# Shaping a minibinder against a DUF302 protein

The target was a DUF302 domain-containing protein from Cyanophyceae: MSYEEWHSAKSGYKSVLENIPRLGHTYLAHMPWLIDQIIESKYALIFFPGRSHMNLFIQPTFELDIDEHYWIVIHPKASWFTLHYCYLDGEDIFTYDEYKVVLKEVKNLLLKLMERLEQWKLENLPI

The starting binder had 63 residues: MKLDRELIYEGDNDKVYVGKDEDGKYYTVIAFINGDKVLELVYDITEEELESFYEVSDYWRKQ

The two are predicted to dock like this:
């Protein structure tokens, strides 16, 4: 199950923040809290984290397949989050919807995007 | 190779670059590549954020 992976991702962000204290003034400082919101939801058992540099991926499976999967990317900026909902529009066209949100808005947006991703996963991937 | 993009992190499914446009403004790119198919997520970044990007890259390099 993916629960251990979410805790590992959280620890990775905490380690970065401990080693680079000036990031405490950026939205990267809120990533452990955001991961806790996922851990406290049903989605921690449905999705898997990916990490790339500062970015968190929310993946439908342990390994991401960019040719077939939809997924979410969360990019912490200095004073907001940029979220991308990544999908395929046609056979060869990778695209995304983009959202820029502040801290007080991000939980509700993320829950809506994860609901959308869950519906896609149920319809398109084997259980 | 001396281009406008510098590879700063390599993940399982993607590569992360920083770059500089013609006006001297910095950006970061997450590039997902599978064969000939490419998705790029591009984010404008400030000079302050650029410094942070390099520090995070250095941190991961030491791990």
């Amino acid at each position: 199950m993916s629960y251990e992976e979410w805790h590992s991702a959280k620890s990775g962000y905490k380690s970065v923040l401990e080693n680079i204290p000036r990031l405490g003034h950026t939205y990267l400082a809120h990533m452990p809290w955001l991961i806790d919101q996922i851990i406290e939801s049903k989605y921690a058992l449905i999705f898997f984290p990916g990490r790339s540099h500062m970015n968190l991926f929310i993946q439908p499976t342990f390994e991401l397949d960019i040719d077939e999967h939809y997924w979410i990317v969360i990019h912490p900026k200095a004073s907001w989050f940029t979220l991308h909902y990544c999908y395929l529009d046609g056979e060869d066209i990778f695209t995304y919807d983009e959202y820029k949100v502040v801290l007080k808005e991000v939980k509700n947006l993320l829950l809506k995007l994860m609901e959308r991703l869950e519906q896609w996963k149920l319809e398109n991937l084997p259980i | 190779m001396k281009l406008d993009r510098e590879l700063i992190y390599e993940g399982d499914n993607d590569k992360v670059y920083v770059g500089k446009d013609e006006d001297g403004k910095y950006y970061t790119v997450i590039a997902f590549i599978n064969g000939d198919k490419v998705l790029e997520l591009v984010y404008d970044i400030t000079e302050e954020e650029l410094e942070s990007f390099y520090e995070v890259s250095d941190y991961w390099r030491k791990q």

The site combined a sheet, its neighboring loops and a helical stretch around target R22. The binder laid its strands across the sheet and ran its helix past target H53. Below, numbered positions belong to the binder, and names such as H53 belong to the target unless marked otherwise.

No affinity was measured; all structures and binding outcomes are predictions. Each step began from the current lead, the best design up to that point.

## The rim of the interface

Step 1 changed N to K at position 34, S to L at position 52 and W to L at position 60. Relative to the start, the trio was predicted to favor complex formation, and it became the current lead. On strand 3, the lysine replaced a hydrogen bond to D67 with salt bridges to D65 and D67. In the helix, binder L52 traded a hydrogen bond to R22 for packing against R22 and L23, while binder L60 rested on H53 and gave up the tryptophan's other contacts. Charge pairing and nonpolar packing may both have helped, but no change was tested alone.

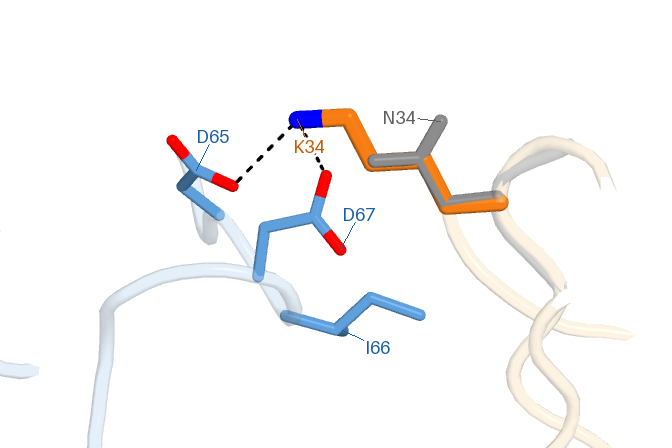
N to K at position 34 beside target D65, I66 and D67, with the old side chain gray, the new one orange and target residues blue. The close-ups each come from a single predicted structure, whose polar contacts are dashed; some don't hold up in repeat predictions, and the text doesn't count them.

Step 2 changed E to D at position 49, in the helix. The model expected binding to fall. Aspartate kept the hydrogen bond to the A78 backbone but lost the salt bridge to K77, suggesting that the charge needed glutamate's extra reach.

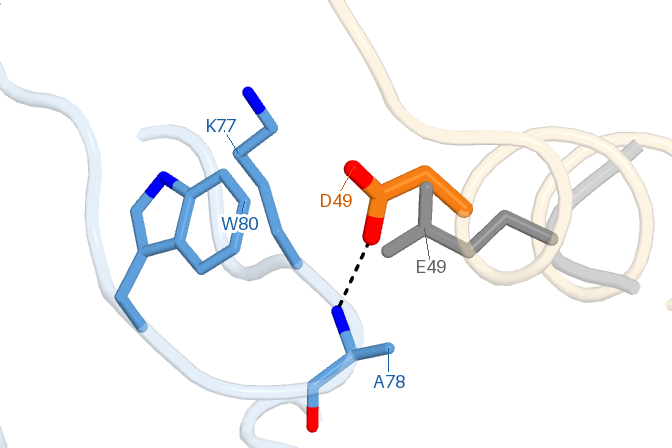
E to D at position 49, near target K77, A78 and W80.

## The sheet face and its neighbors

Step 3 changed L to H at position 41, on strand 4. The takeaway was that predicted binding deteriorated sharply. Leucine had nestled among V73, H84, C86 and Y96, whereas histidine touched only F94 and Y96. A polar ring apparently suited this largely nonpolar patch poorly.

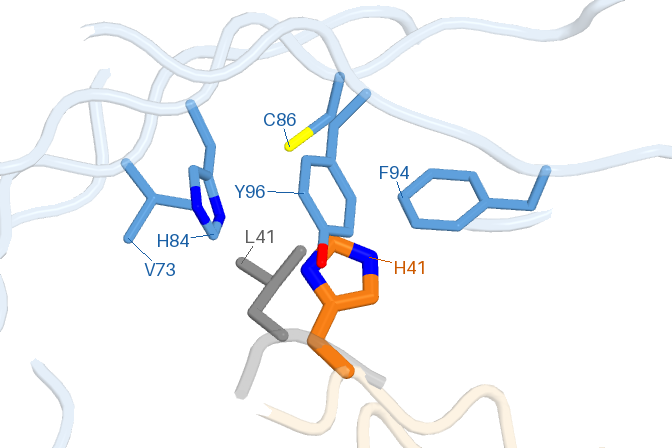
L to H at position 41, with target V73, H84, C86, F94 and Y96.

Step 4 changed I to L at position 30, on strand 3. In the model, this seemed to favor complex formation, and it was carried into the current lead. Isoleucine had touched only N55; leucine also reached F57 and V73. The two are the same size, so moving the branch outward probably improved the fit.

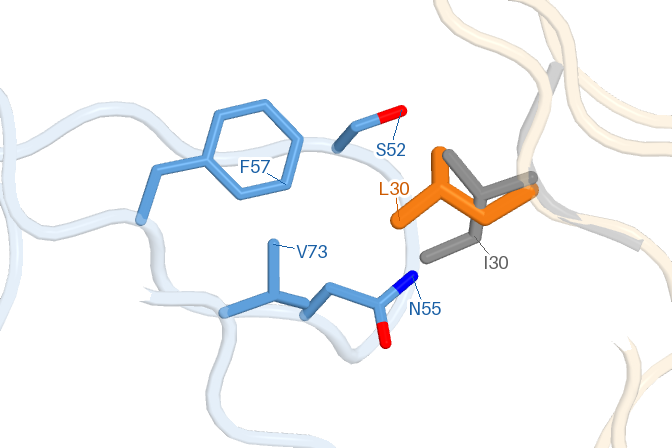
I to L at position 30, with target S52, N55, F57 and V73.

Step 5 changed F to Y at position 53, in the helix. Binding was expected to hold, and the current lead stayed. Tyrosine preserved the contacts with H53 and M54, adding packing and a hydrogen bond to H75. That bond may only have repaid the cost of taking the hydroxyl out of water.

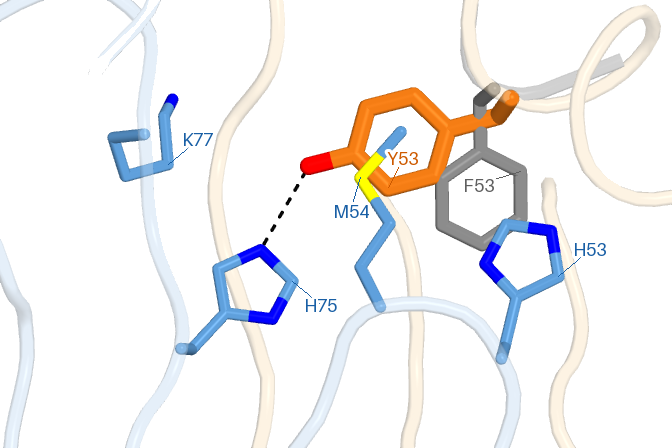
F to Y at position 53, near target H53, M54, H75 and K77.

Step 6 changed L to F at position 30, L to H at position 41 and D to K at position 44. The result was a large deterioration in predicted binding. Phenylalanine left N55 and V73 for S52, histidine touched only F94, and position 44 lost its backbone hydrogen bond to K77. Given step 3, histidine was a likely contributor, though its share was uncertain.

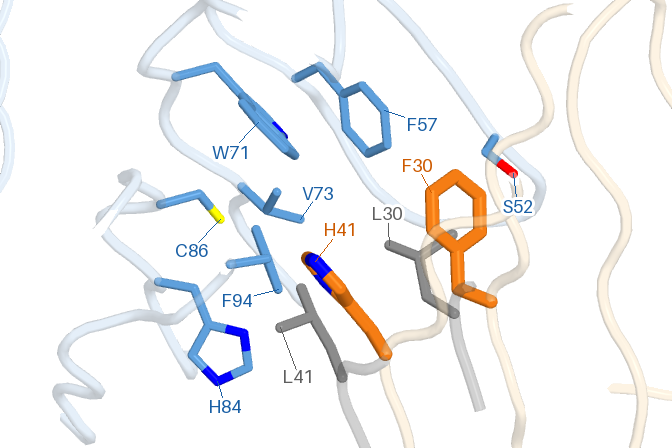
L to H at position 41 and L to F at position 30, with target S52, F57, V73, H84 and F94.

Step 7 changed D to L at position 14, L to F at position 30 and E to M at position 55. Relative to the current lead, the set was predicted to disfavor complex formation. On strand 2, position 14 lost its hydrogen bond to S52. Phenylalanine missed F57 and V73, and in the helix methionine kept I20 but could not form a salt bridge with R22. Any of these losses could have mattered.

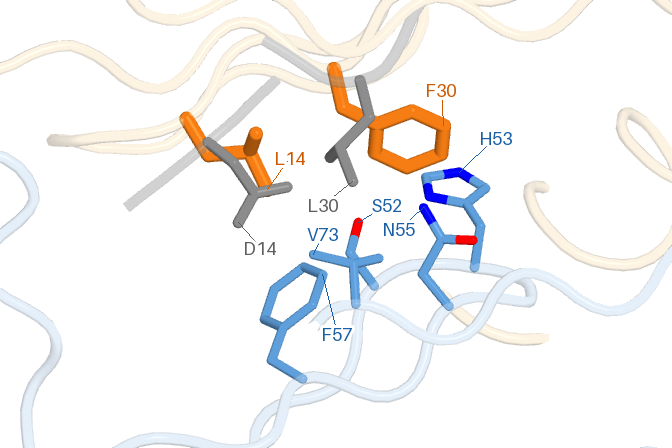
L to F at position 30 and D to L at position 14, with target S52, H53, N55, F57 and V73.

## The outer strands and the helix

Step 8 changed Y to L at position 9, K to L at position 34 and E to Q at position 51. The model expected binding to stay about level, and none was kept. On strand 1, position 9 retained H53 but lost S52. Position 34 still lay against I66 and D67 without its salt bridges, and glutamine only grazed R22. These ion pairs seemed dispensable, although opposing effects could have canceled.

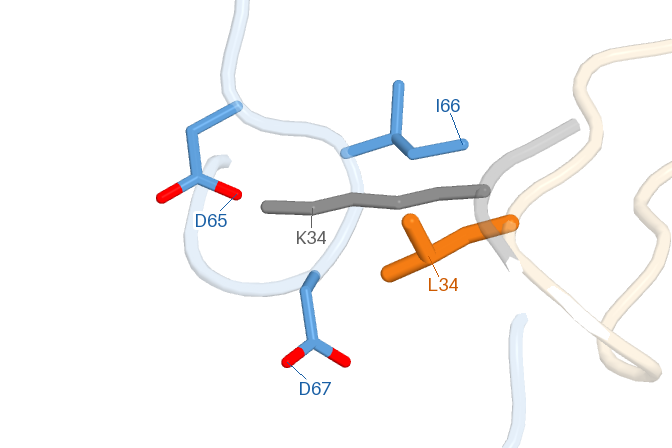
K to L at position 34, beside target D65, I66 and D67.

Step 9 changed D to G at position 44, E to D at position 51 and F to D at position 53. Here, computed binding deteriorated. Glycine lost the backbone bond to K77, the shorter acid at position 51 scarcely reached R22, and position 53 no longer touched M54. Replacing an aromatic ring with a charge beside methionine was one plausible cost among several.

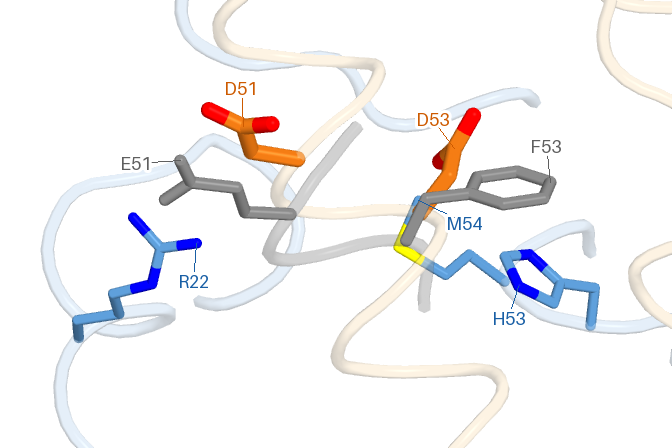
F to D at position 53 and E to D at position 51, with target R22, H53 and M54.

Step 10 changed E to M at position 49, V to Q at position 56 and Y to W at position 59, all in the helix. Together they were predicted to strongly disfavor complex formation. Methionine forfeited the K77 salt bridge and the A78 hydrogen bond. Glutamine found hydrogen bonds to Y27 and the H53 backbone but abandoned valine's packing against I20, L23 and M54. Tryptophan added I20 while losing hydrogen bonds to S15 and N19. The new contacts apparently could not make up for the combined losses.

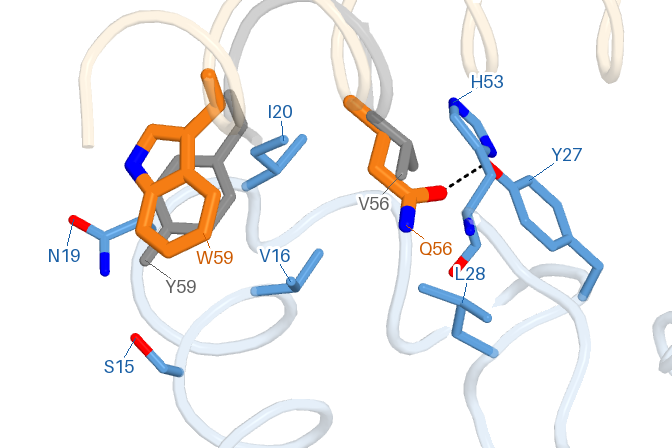
V to Q at position 56 and Y to W at position 59, with target S15, V16, N19, I20, Y27 and H53.

## Strand 4 near target H75 and K77

Step 11 changed Y to P at position 43. The model expected binding to fall steeply. Proline still touched H75, T82 and H84, but the hydrogen bond to H84 disappeared. Proline also lacks a backbone NH and restricts backbone angles, so it may have strained the strand.

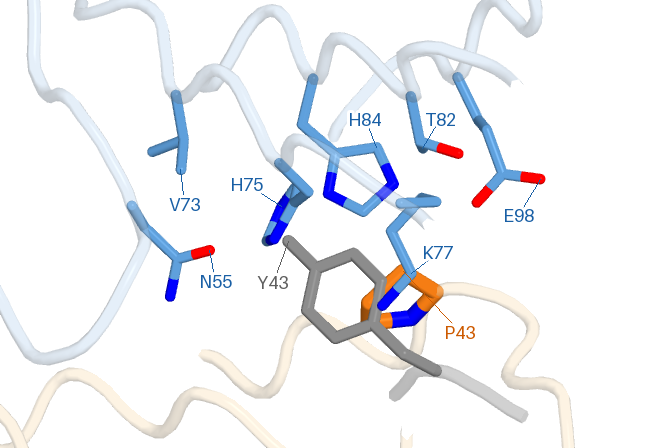
Y to P at position 43, with target H75, K77, T82 and H84.

Step 12 changed Y to V at position 43. The upshot was weaker predicted binding. Valine touched H75 and K77 but reached neither T82 nor H84. Because valine generally suits strands, this suggested that tyrosine's long ring and hydroxyl mattered in their own right.

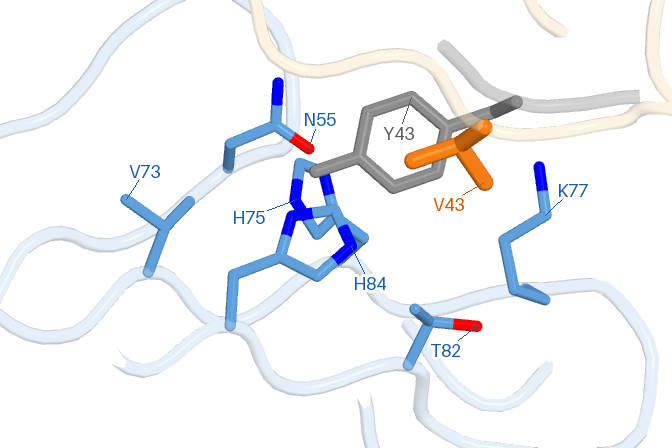
Y to V at position 43, with target H75, K77, T82 and H84.

Step 13 changed D to P at position 44. This seemed to leave modelled complex formation about the same, and it was not kept. The backbone hydrogen bond to K77 survived, as a bond through the carbonyl would. Unlike its neighbor, this position tolerated proline. Elsewhere, binder E51 lost its salt bridge to R22, again without evident cost.

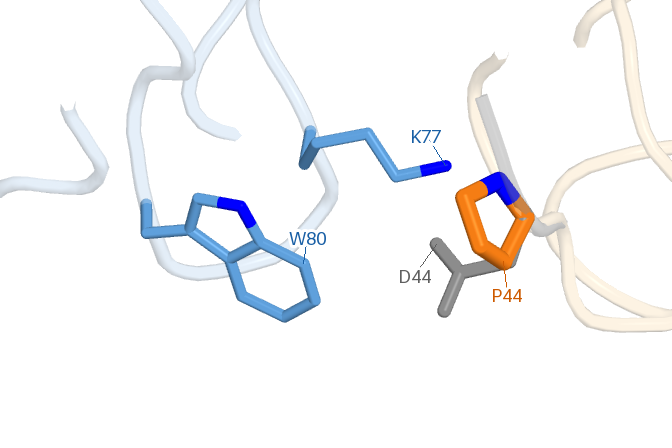
D to P at position 44, near target K77 and W80.

## Across the helix and strand 4

Step 14 changed E to W at position 55. Binding was expected to fall. Tryptophan spread over N19, I20 and P21 but gave up the R22 salt bridge. Binder E51 also lost its bridge, and binder E49 let go of A78. Extra packing seemed a poor substitute for a negative charge near R22.

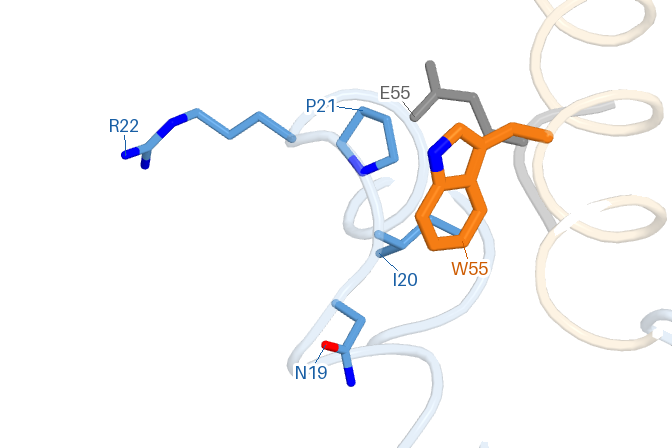
E to W at position 55, with target N19, I20, P21 and R22.

Step 15 changed K to Y at position 37, E to I at position 55 and Y to E at position 59. Taken together, they lowered predicted binding. On strand 4, position 37 kept F94 but lost its salt bridges to D67 and D92. Isoleucine kept I20 without pairing with R22, and position 59 lost S15. This fitted a preference for an acid at position 55 without isolating it.

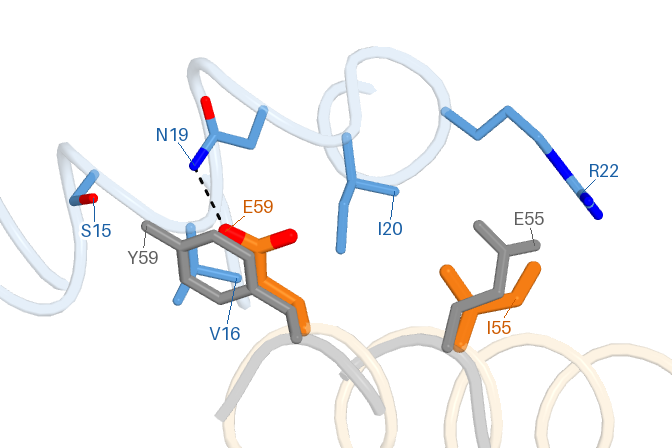
Y to E at position 59 and E to I at position 55, with target S15, V16, N19, I20 and R22.

Step 16 changed L to E at position 41. Relative to the current lead, it was predicted to greatly disfavor complex formation. Glutamate made hydrogen bonds to H75 and H84 but lost V73, while binder K37 lost D92 and F94. As with histidine, placing a polar group in this patch probably cost more than it returned.

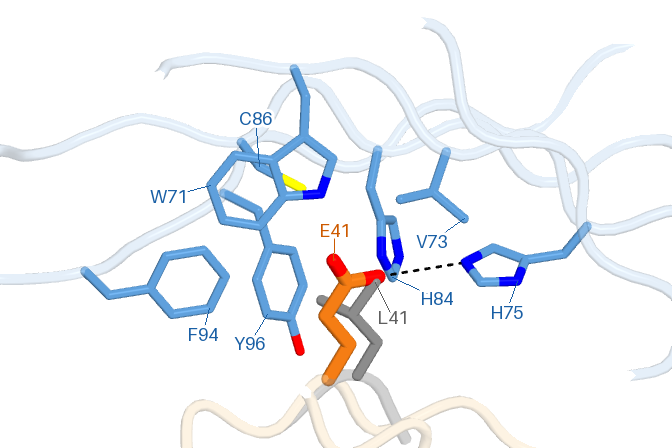
L to E at position 41, with target V73, H75, H84, F94 and Y96.

## The whole interface

The best design came from step 4 and was predicted to bind far better than the start. It carried I to L at position 30, N to K at position 34, S to L at position 52 and W to L at position 60.

Its sequence was: MKLDRELIYEGDNDKVYVGKDEDGKYYTVLAFIKGDKVLELVYDITEEELELFYEVSDYLRKQ

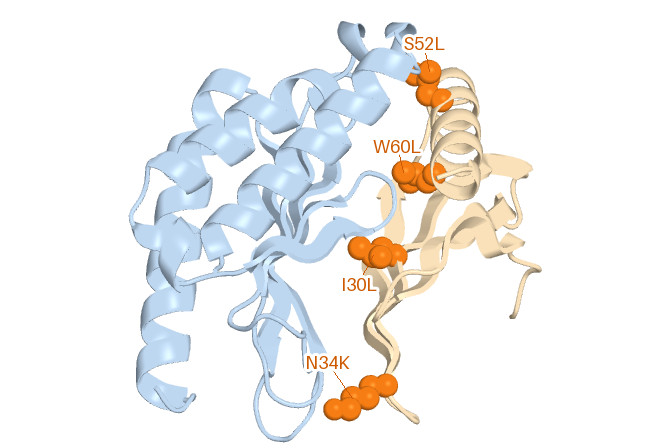
The final complex, with the target pale blue, the binder pale orange and side chains that differ from the start as orange spheres.

Against the target's sheet, the predictions favored leucine at positions 30 and 41 and a tyrosine at position 43 that reached H84. Along the binder's helix, they favored glutamates at positions 49 and 55, paired with K77 and R22, and accepted either phenylalanine or tyrosine at position 53.

Grouped changes gave weaker support to nonpolar residues at positions 52 and 56, tyrosine at 59, leucine at 60, aspartate at 14 and lysine at 37. The charges at positions 34, 44 and 51 seemed negotiable, though every variant that lost the backbone bond to K77 fared worse.

The predictions argued most strongly against polar side chains at position 41 and proline at position 43, and also against shortening the acid at 49 or removing it at 55. Overall, they favored well-fitted nonpolar packing flanked by charges long enough to reach their partners.